Side-chain edits to a minibinder against a Streptomyces glycerophosphoryl diester phosphodiesterase

The target is a glycerophosphoryl diester phosphodiesterase from an unclassified Streptomyces, possibly a single domain of it: MGVEPENTLRSFVRAEASGMDAIELDLHLSKDGALAVMHDADVDRTTDGTGPIAAKTLAELRELDAGRGERIPVFEEVLEAVSSPLQAEIKDVAAARALADVLLERDLVGRVEVSSFHDEAVTEIARLVPGVRTVLIASRWGGTWWTGRRRRARRRSR

The starting design is a 66-residue minibinder: MPVYRLRRSDPSLVVRSGGLELYAYPDGDHVLLEWPNSEIKPRLISENEVLVKFPDKEFIIRFEED

A model of the two together, with the target as the first chain:
Amino acid sequence: MGVEPENTLRSFVRAEASGMDAIELDLHLSKDGALAVMHDADVDRTTDGTGPIAAKTLAELRELDAGRGERIPVFEEVLEAVSSPLQAEIKDVAAARALADVLLERDLVGRVEVSSFHDEAVTEIARLVPGVRTVLIASRWGGTWWTGRRRRARRRSR
Amino acid sequence: MPVYRLRRSDPSLVVRSGGLELYAYPDGDHVLLEWPNSEIKPRLISENEVLVKFPDKEFIIRFEED
């Protein structure tokens, strides 16, 4: 309970300070094209507001309290607040295109890994950003087979 | 059409061709596919199969129980 509010700059700074290898975050596109950092597609669970992120401008999102005075971050703020590698999850093609613009503009291919449950989003950002590391989160087969298993191993050993 | 099977107990699958590579591995309730290059095009075709297209070949990865 005494931890930082999820998906806030304060929480990301704490994760980096605790020695996490990478910072995981979720991105949603606002009405006016900003990459808002939030797990849910709406603001209801973790802020004092209601409604979909896609229906709000960045200015509107920034007026909400995301916990203990923290604001909903934008992706660029996370890039400045921490130096760790980032694992950014996107939910659709529009977010893929917006993220691609930032990755190219700021030369972030080596720092940011992009994941999605949506093959079209992953394919699009891989097309737009040569060399970016991409992850497709496929199939629930493991869900019925992997009871109790925590997410851990990636491409490590074989 | 070649089919590669990835079972729950497998650590990972790596496919290499033409200097490109793709990794498929179990992670919790999901299987993650990683690749560094835009030339590889994975597409989900069912709940337990992904079609993968390299420039020089294509194949299916089928996720299975042991």
């Amino acid at each position: 309970m005494g931890v930082e509010p999820e998906n806030t700059l304060r929480s990301f700074v704490r994760a980096e300070a605790s020695g996490m290898d990478a910072i995981e975050l979720d991105l949603h596109l606002s009405k006016d094209g900003a990459l808002a950092v939030m797990h849910d597609a709406d603001v209801d669970r973790t802020t004092d507001g209601t409604g979909p992120i896609a229906a709000k401008t960045l200015a509107e999102l920034r007026e909400l309290d995301a916990g203990r005075g923290e604001r909903i971050p934008v992706f660029e703020e996370v890039l400045e607040a921490v130096s760790s590698p980032l694992q950014a999850e996107i939910k659709d093609v529009a977010a893929a295109r917006a993220l691609a613009d930032v990755l190219l503009e700021r030369d972030l291919v080596g720092r940011v890994e992009v994941s999605s449950f949506h093959d079209e989003a992953v394919t699009e950002i891989a097309r737009l950003v040569p060399g970016v590391r991409t992850v497709l989160i496929a199939s629930r087969w493991g869900g019925t087979w992997w009871t109790g298993r925590r997410r851990r191993a990636r491409r490590r050993s074989r | 059409m070649p089919v590669y099977r990835l079972r729950r107990s497998d650590p990972s699958l790596v496919v290499r061709s033409g200097g490109l590579e793709l990794y498929a591995y179990p992670d919790g309730d999901h299987v993650l596919l990683e690749w560094p290059n835009s030339e590889i095009k994975p597409r989900l075709i069912s709940e337990n199969e992904v079609l993968v297209k390299f420039p020089d070949k294509e194949f299916i990865i089928r996720f299975e129980e042991d």

The site centers on the target strand from T134 to R140, flanked by the loop residues F117 and W141 and a helix bearing D119, V122 and A126. The binder lays its fourth strand, which includes H30 to E34, alongside the target strand, with backbone hydrogen bonds from its V31 and L33 to the target's A138 and L136. Binder residues W35 and L44 cover the helix side of the site, while R8, P26 and F63 rest against the target's W141.

Every structure and every statement about binding here comes from computational prediction, not from measurement. Each variant is compared with the parent sequence, meaning the best design up to that point, and all edits are to the binder.

1. L44K is predicted to be strongly beneficial. In the binder's fifth strand, leucine lies against the target's D119, L136 and A138, and its backbone hydrogen-bonds to D119. Lysine keeps that bond and the contact with L136 and A138, and adds hydrogen bonds to the target backbone at F117 and I137. It probably suits this spot because its hydrocarbon stem can stand in for leucine while its amino group reaches backbone carbonyls. The pose also shifts: binder L33 settles against target L136 and A138, binder E34 trades its salt bridge with R154 for one with R133, and binder P26 and P42 lose their contacts. This variant becomes the parent sequence.

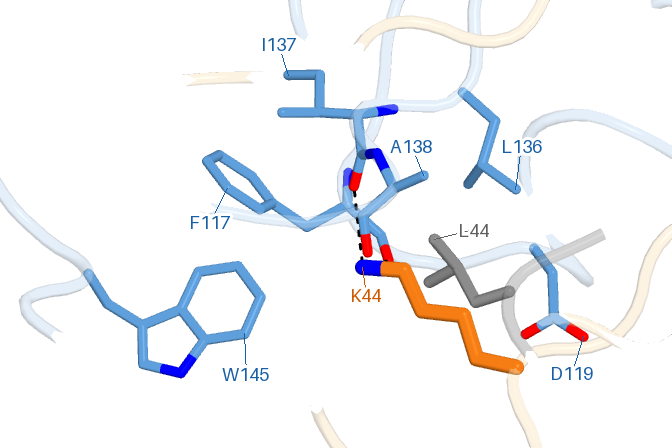
L44K beside target F117, D119, L136, I137 and A138, with the old side chain in gray, the new one in orange and the target's residues in blue. Only one of the repeated predictions is pictured each time, with dashes for its possible hydrogen bonds; the text counts only contacts that most of the models share.

2. E34M gives a poorer predicted binder. The glutamate, in the binder's fourth strand, lies against the target's R133 and V135 and forms a salt bridge with R133. Methionine touches the same residues but has no charge, which suggests that nonpolar contact does not make up for the ion pair.

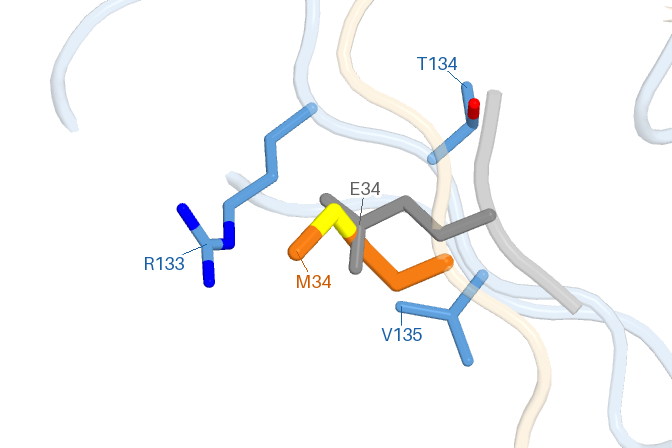
E34M with target R133, T134 and V135.

3. Y25R ranks lower than the parent sequence. The tyrosine, in the binder's third strand, only grazes the target's V135, and arginine finds no lasting partner. The salt bridge from binder E34 to target R133 also disappears, so the cost may be indirect, with a new positive charge unsettling that pair.

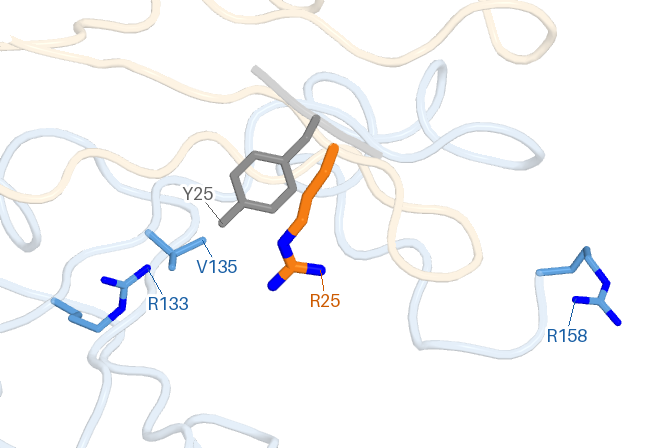
Y25R with target R133, V135 and R158.

4. E34N is predicted to be deleterious. Asparagine hydrogen-bonds to the target's R133 and to the backbone of T134, but gives up glutamate's salt bridge and its contact with V135. Hydrogen bonds from a shorter, neutral side chain appear to be an inadequate replacement.

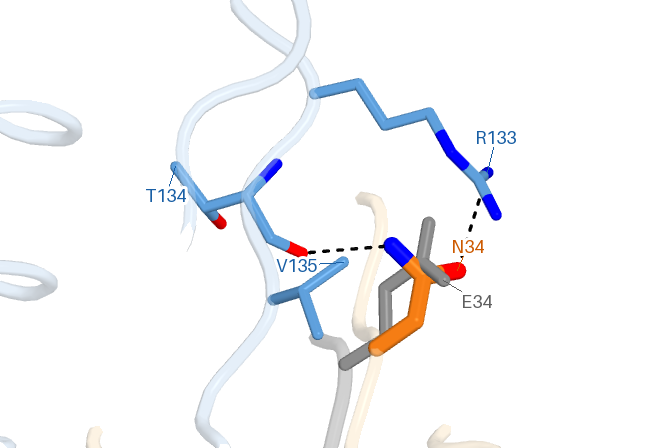
E34N with target R133, T134 and V135.

5. S38P ranks higher. This binder loop position just brushes the target's A126 as either serine or proline, but the nearby binder K41 now rests against T123 on the target helix. Proline restricts the backbone, so a plausible explanation is that it holds the loop in a shape that fits the helix. The parent sequence is now L44K+S38P.

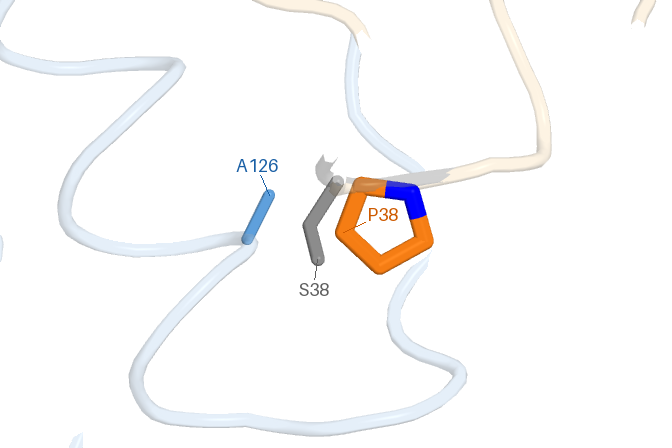
S38P with target A126.

6. With R43Y, the design is a poorer predicted binder. Arginine and tyrosine both make only glancing contact with the target's D119 from the binder's fifth strand. Binder P42 and K44 even gain contacts, with target L136 and D119 respectively. The contacts do not explain the decline, though removing a positive charge near an aspartate may contribute.

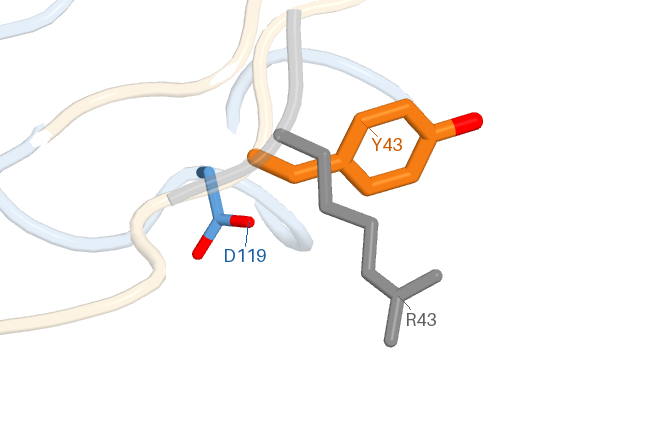
R43Y with target D119.

7. D66N is predicted to be neutral. The binder's last residue has no persistent contact with the target in either form, so its charge seems to matter little. Binder V31 gains contact with target S139, and binder E47 with target W145, without a clear benefit. The parent sequence keeps D66.

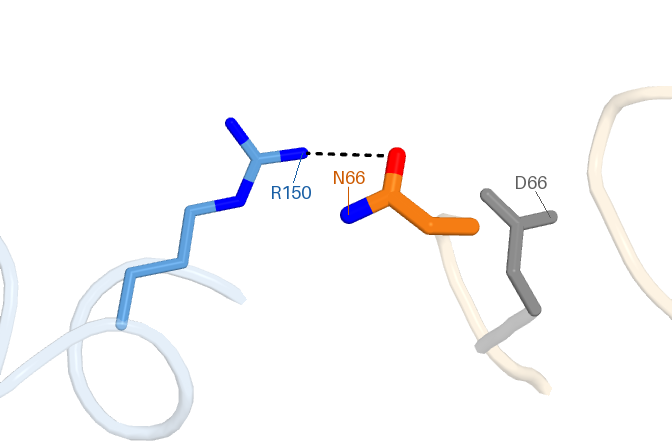
D66N with target R150.

8. R7Y ranks far lower. At this binder loop position, both side chains merely skim the target's W141, but the pose shifts. Binder P26 and E65 come against W141 and binder P42 against L136, while binder E34 and K41 lose their close packing with target R133 and T123. The damage probably comes from repositioning the binder, which the new contacts fail to offset.

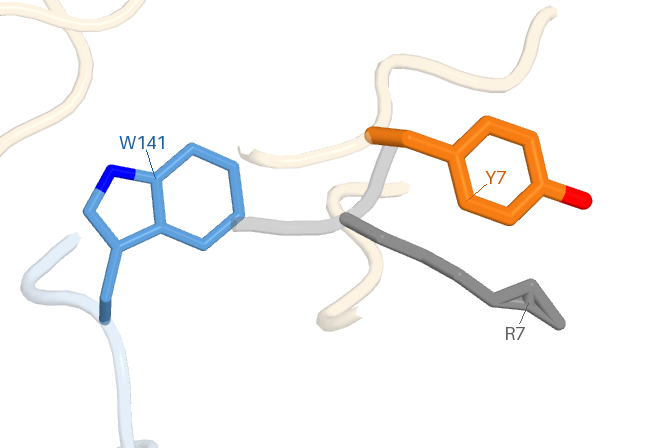
R7Y with target W141.

9. E34M, now in the parent sequence carrying P38, is again predicted to be deleterious. The salt bridge with the target's R133 is gone, and methionine makes only light contact with R133, T134 and V135. The same result in both backgrounds strengthens the case for a negative charge here.

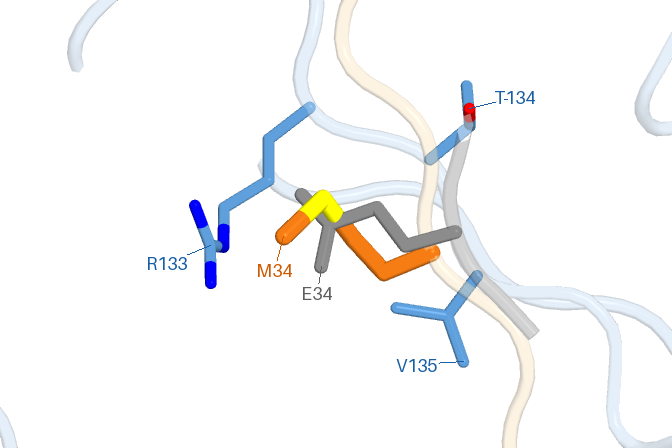
E34M in the P38 background, with target R133, T134 and V135.

10. E34A also ranks lower. Alanine is too short to keep glutamate's contacts with the target's R133 and V135, and only grazes T134. Since a small side chain fails as a long one does, crowding is unlikely to be the shared problem at this position.

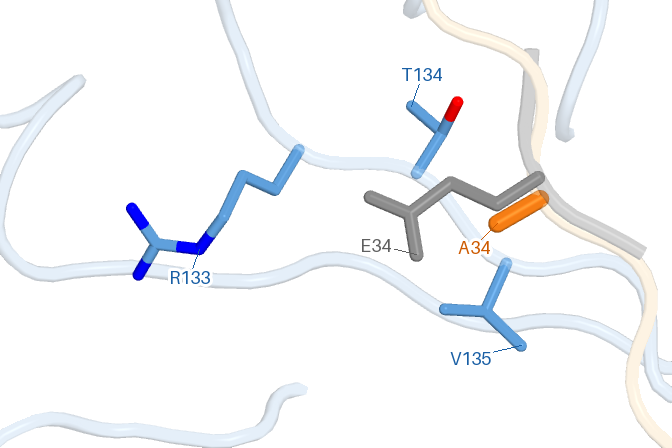
E34A with target R133, T134 and V135.

11. L6Y makes a much poorer predicted binder. Leucine, in the binder's first strand, sits at the very edge of the target's W141, whereas tyrosine presses against it. Binder E65 also gains contact with W141, but binder F63 loses it. The new ring may displace a better-placed one, so adding aromatic contact need not improve an interface.

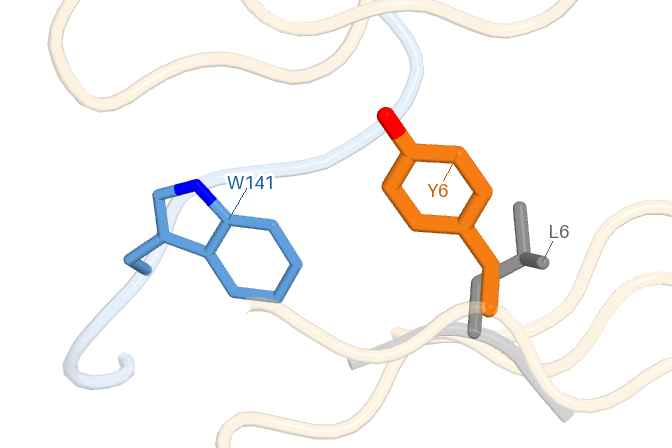
L6Y with target W141.

12. P36T leaves the ranking essentially unchanged. Proline in this binder loop has no steady partner, while threonine leans on the target's R133, and binder W35 gains backbone hydrogen bonding with target T134. Against that, binder E34 comes close to the like-charged target E113, and binder K41 loses T123. Gains and losses may cancel, and the edit is not carried forward.

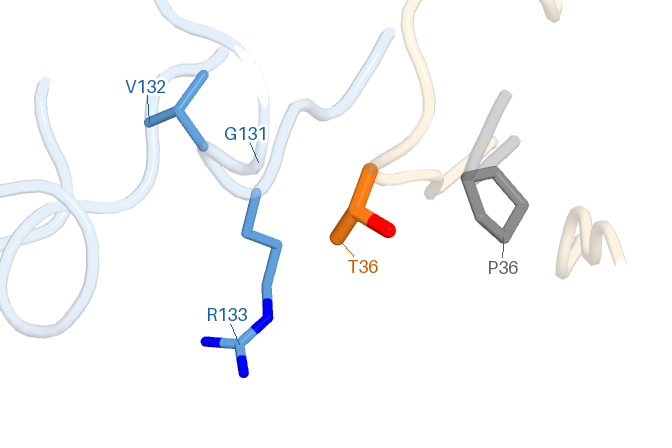
P36T with target G131, V132 and R133.

13. V31W is predicted to be strongly deleterious. Valine sits in the binder's fourth strand, with its backbone hydrogen-bonded to the target's A138 and S139 and its side chain against W141. With tryptophan, no reliable binding arrangement emerges, so there are no new contacts to inspect. The large ring probably cannot fit where the strands pair.

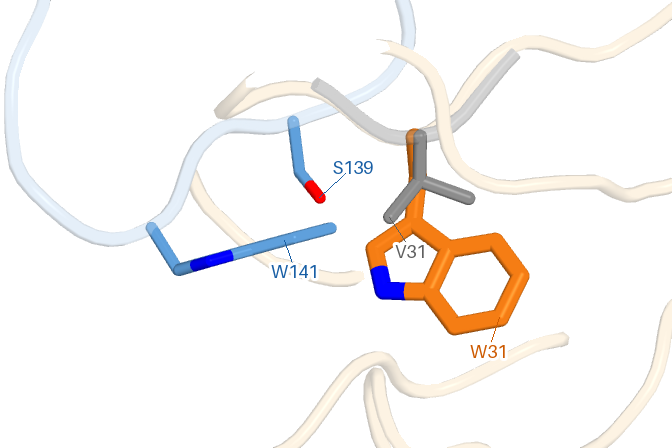
V31W with target S139 and W141.

14. For V31S, the predicted effect is neutral. Serine preserves the backbone hydrogen bonds to the target's A138 and S139, and its side chain touches S139 and W141. The position therefore seems to need compactness more than hydrophobicity. The parent sequence retains valine.

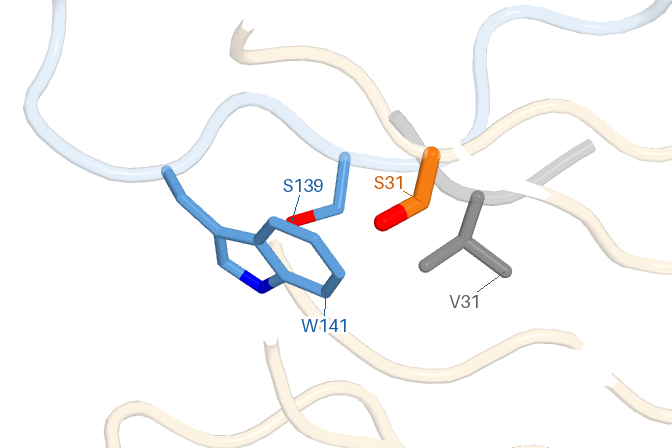
V31S with target S139 and W141.

15. E34L ranks far below the parent sequence. Leucine stays against the target's R133 but loses the salt bridge and the contact with V135. The missing charge is common to every replacement at this position, although the contacts do not show why leucine fares especially badly.

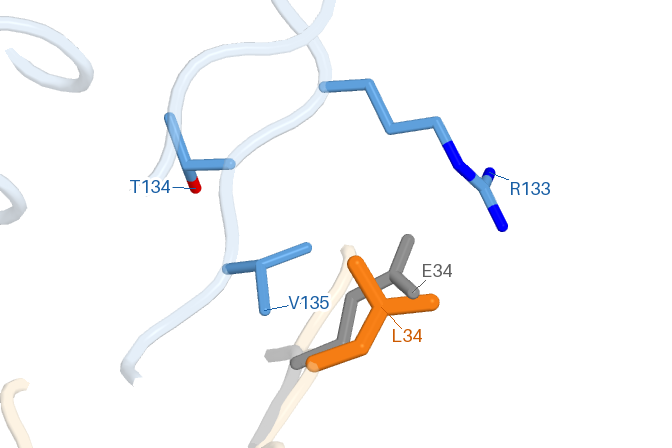
E34L with target R133, T134 and V135.

16. V31R yields a far poorer predicted binder. Valine's strand pairing and contact with the target's W141 give way to a complex that cannot be modelled with confidence. Arginine and tryptophan differ in chemistry but are both large, so their results, set beside that of serine, point to a size limit.

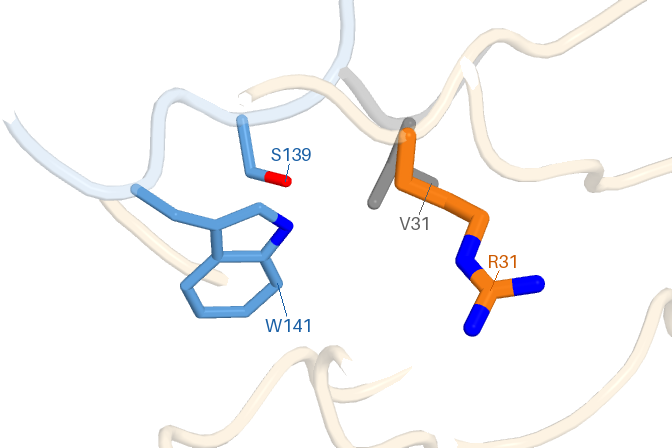
V31R with target S139 and W141.

17. H30Y is predicted to be highly deleterious. Histidine, in the binder's fourth strand, nestles against the target's F117, I137 and R140, and tyrosine reaches the same residues. Elsewhere, binder V31 and E47 gain contacts with target S139, while binder E34 loses its packing against R133 and approaches the target's acidic E113. The larger ring may nudge the strand out of place, but the local contacts alone do not account for so large a drop.

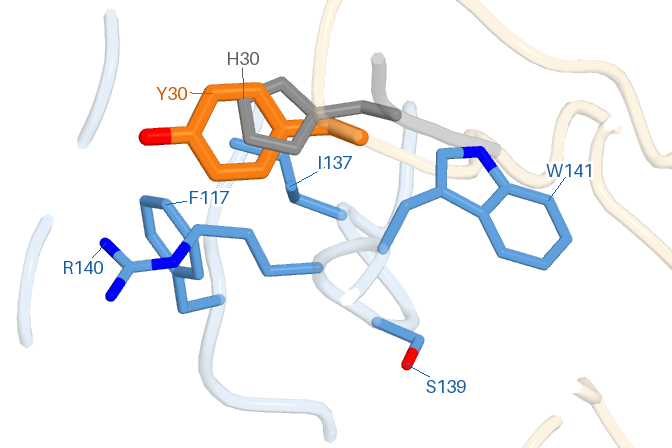
H30Y with target F117, I137, S139, R140 and W141.

18. H30P ranks far lower as well, and the binder cannot be placed on the target with confidence. Proline removes the imidazole that meets the target's F117, I137 and R140. It also lacks a backbone NH and fits poorly in strands, so it may distort the neighboring segment that pairs with the target.

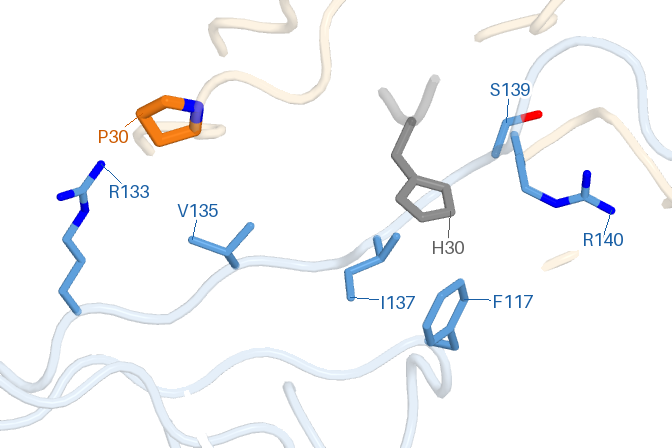
H30P laid onto the parent sequence's pose, with target F117, R133, V135, I137, S139 and R140.

The best design overall is L44K+S38P, which ranks far above the start and has a confidently predicted interface: MPVYRLRRSDPSLVVRSGGLELYAYPDGDHVLLEWPNPEIKPRKISENEVLVKFPDKEFIIRFEED

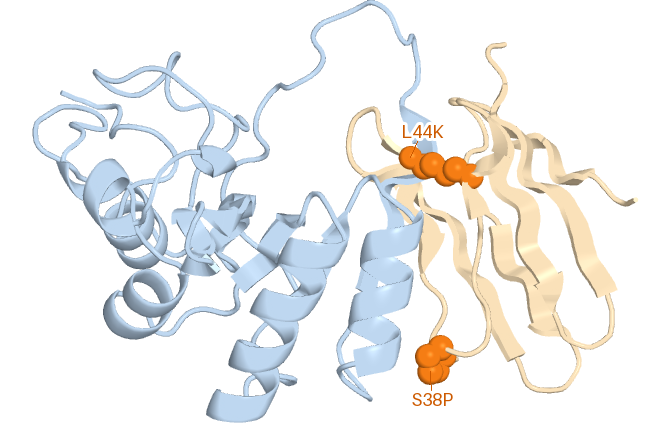
The whole final complex, with the target in pale blue, the binder in pale orange and the side chains that differ from the start as orange spheres.

For this target, the predictions favor a binder strand that pairs with the backbone at L136, A138 and S139. Along that binder strand they favor histidine at 30, against target F117, I137 and R140, a compact residue such as valine or serine at 31, and glutamate at 34 to pair with target R133. Binder L32, L33, W35 and F63 supply nonpolar contact with target V122, V135 to A138, and W141, and binder D27 forms a salt bridge with target R151, though none of these positions is tested by an edit.

Beside the strand, the largest predicted gain comes from lysine at binder position 44, which combines nonpolar contact with hydrogen bonds to the target backbone. Proline at 38 helps too, probably by shaping the loop that faces the target helix. The predictions argue against bulky residues at 31, neutral replacements for E34, tyrosine or proline at 30, arginine at 25, and tyrosine at 6, 7 or 43. They favor additional contacts only when the strand pairing and the existing side-chain partnerships stay in place.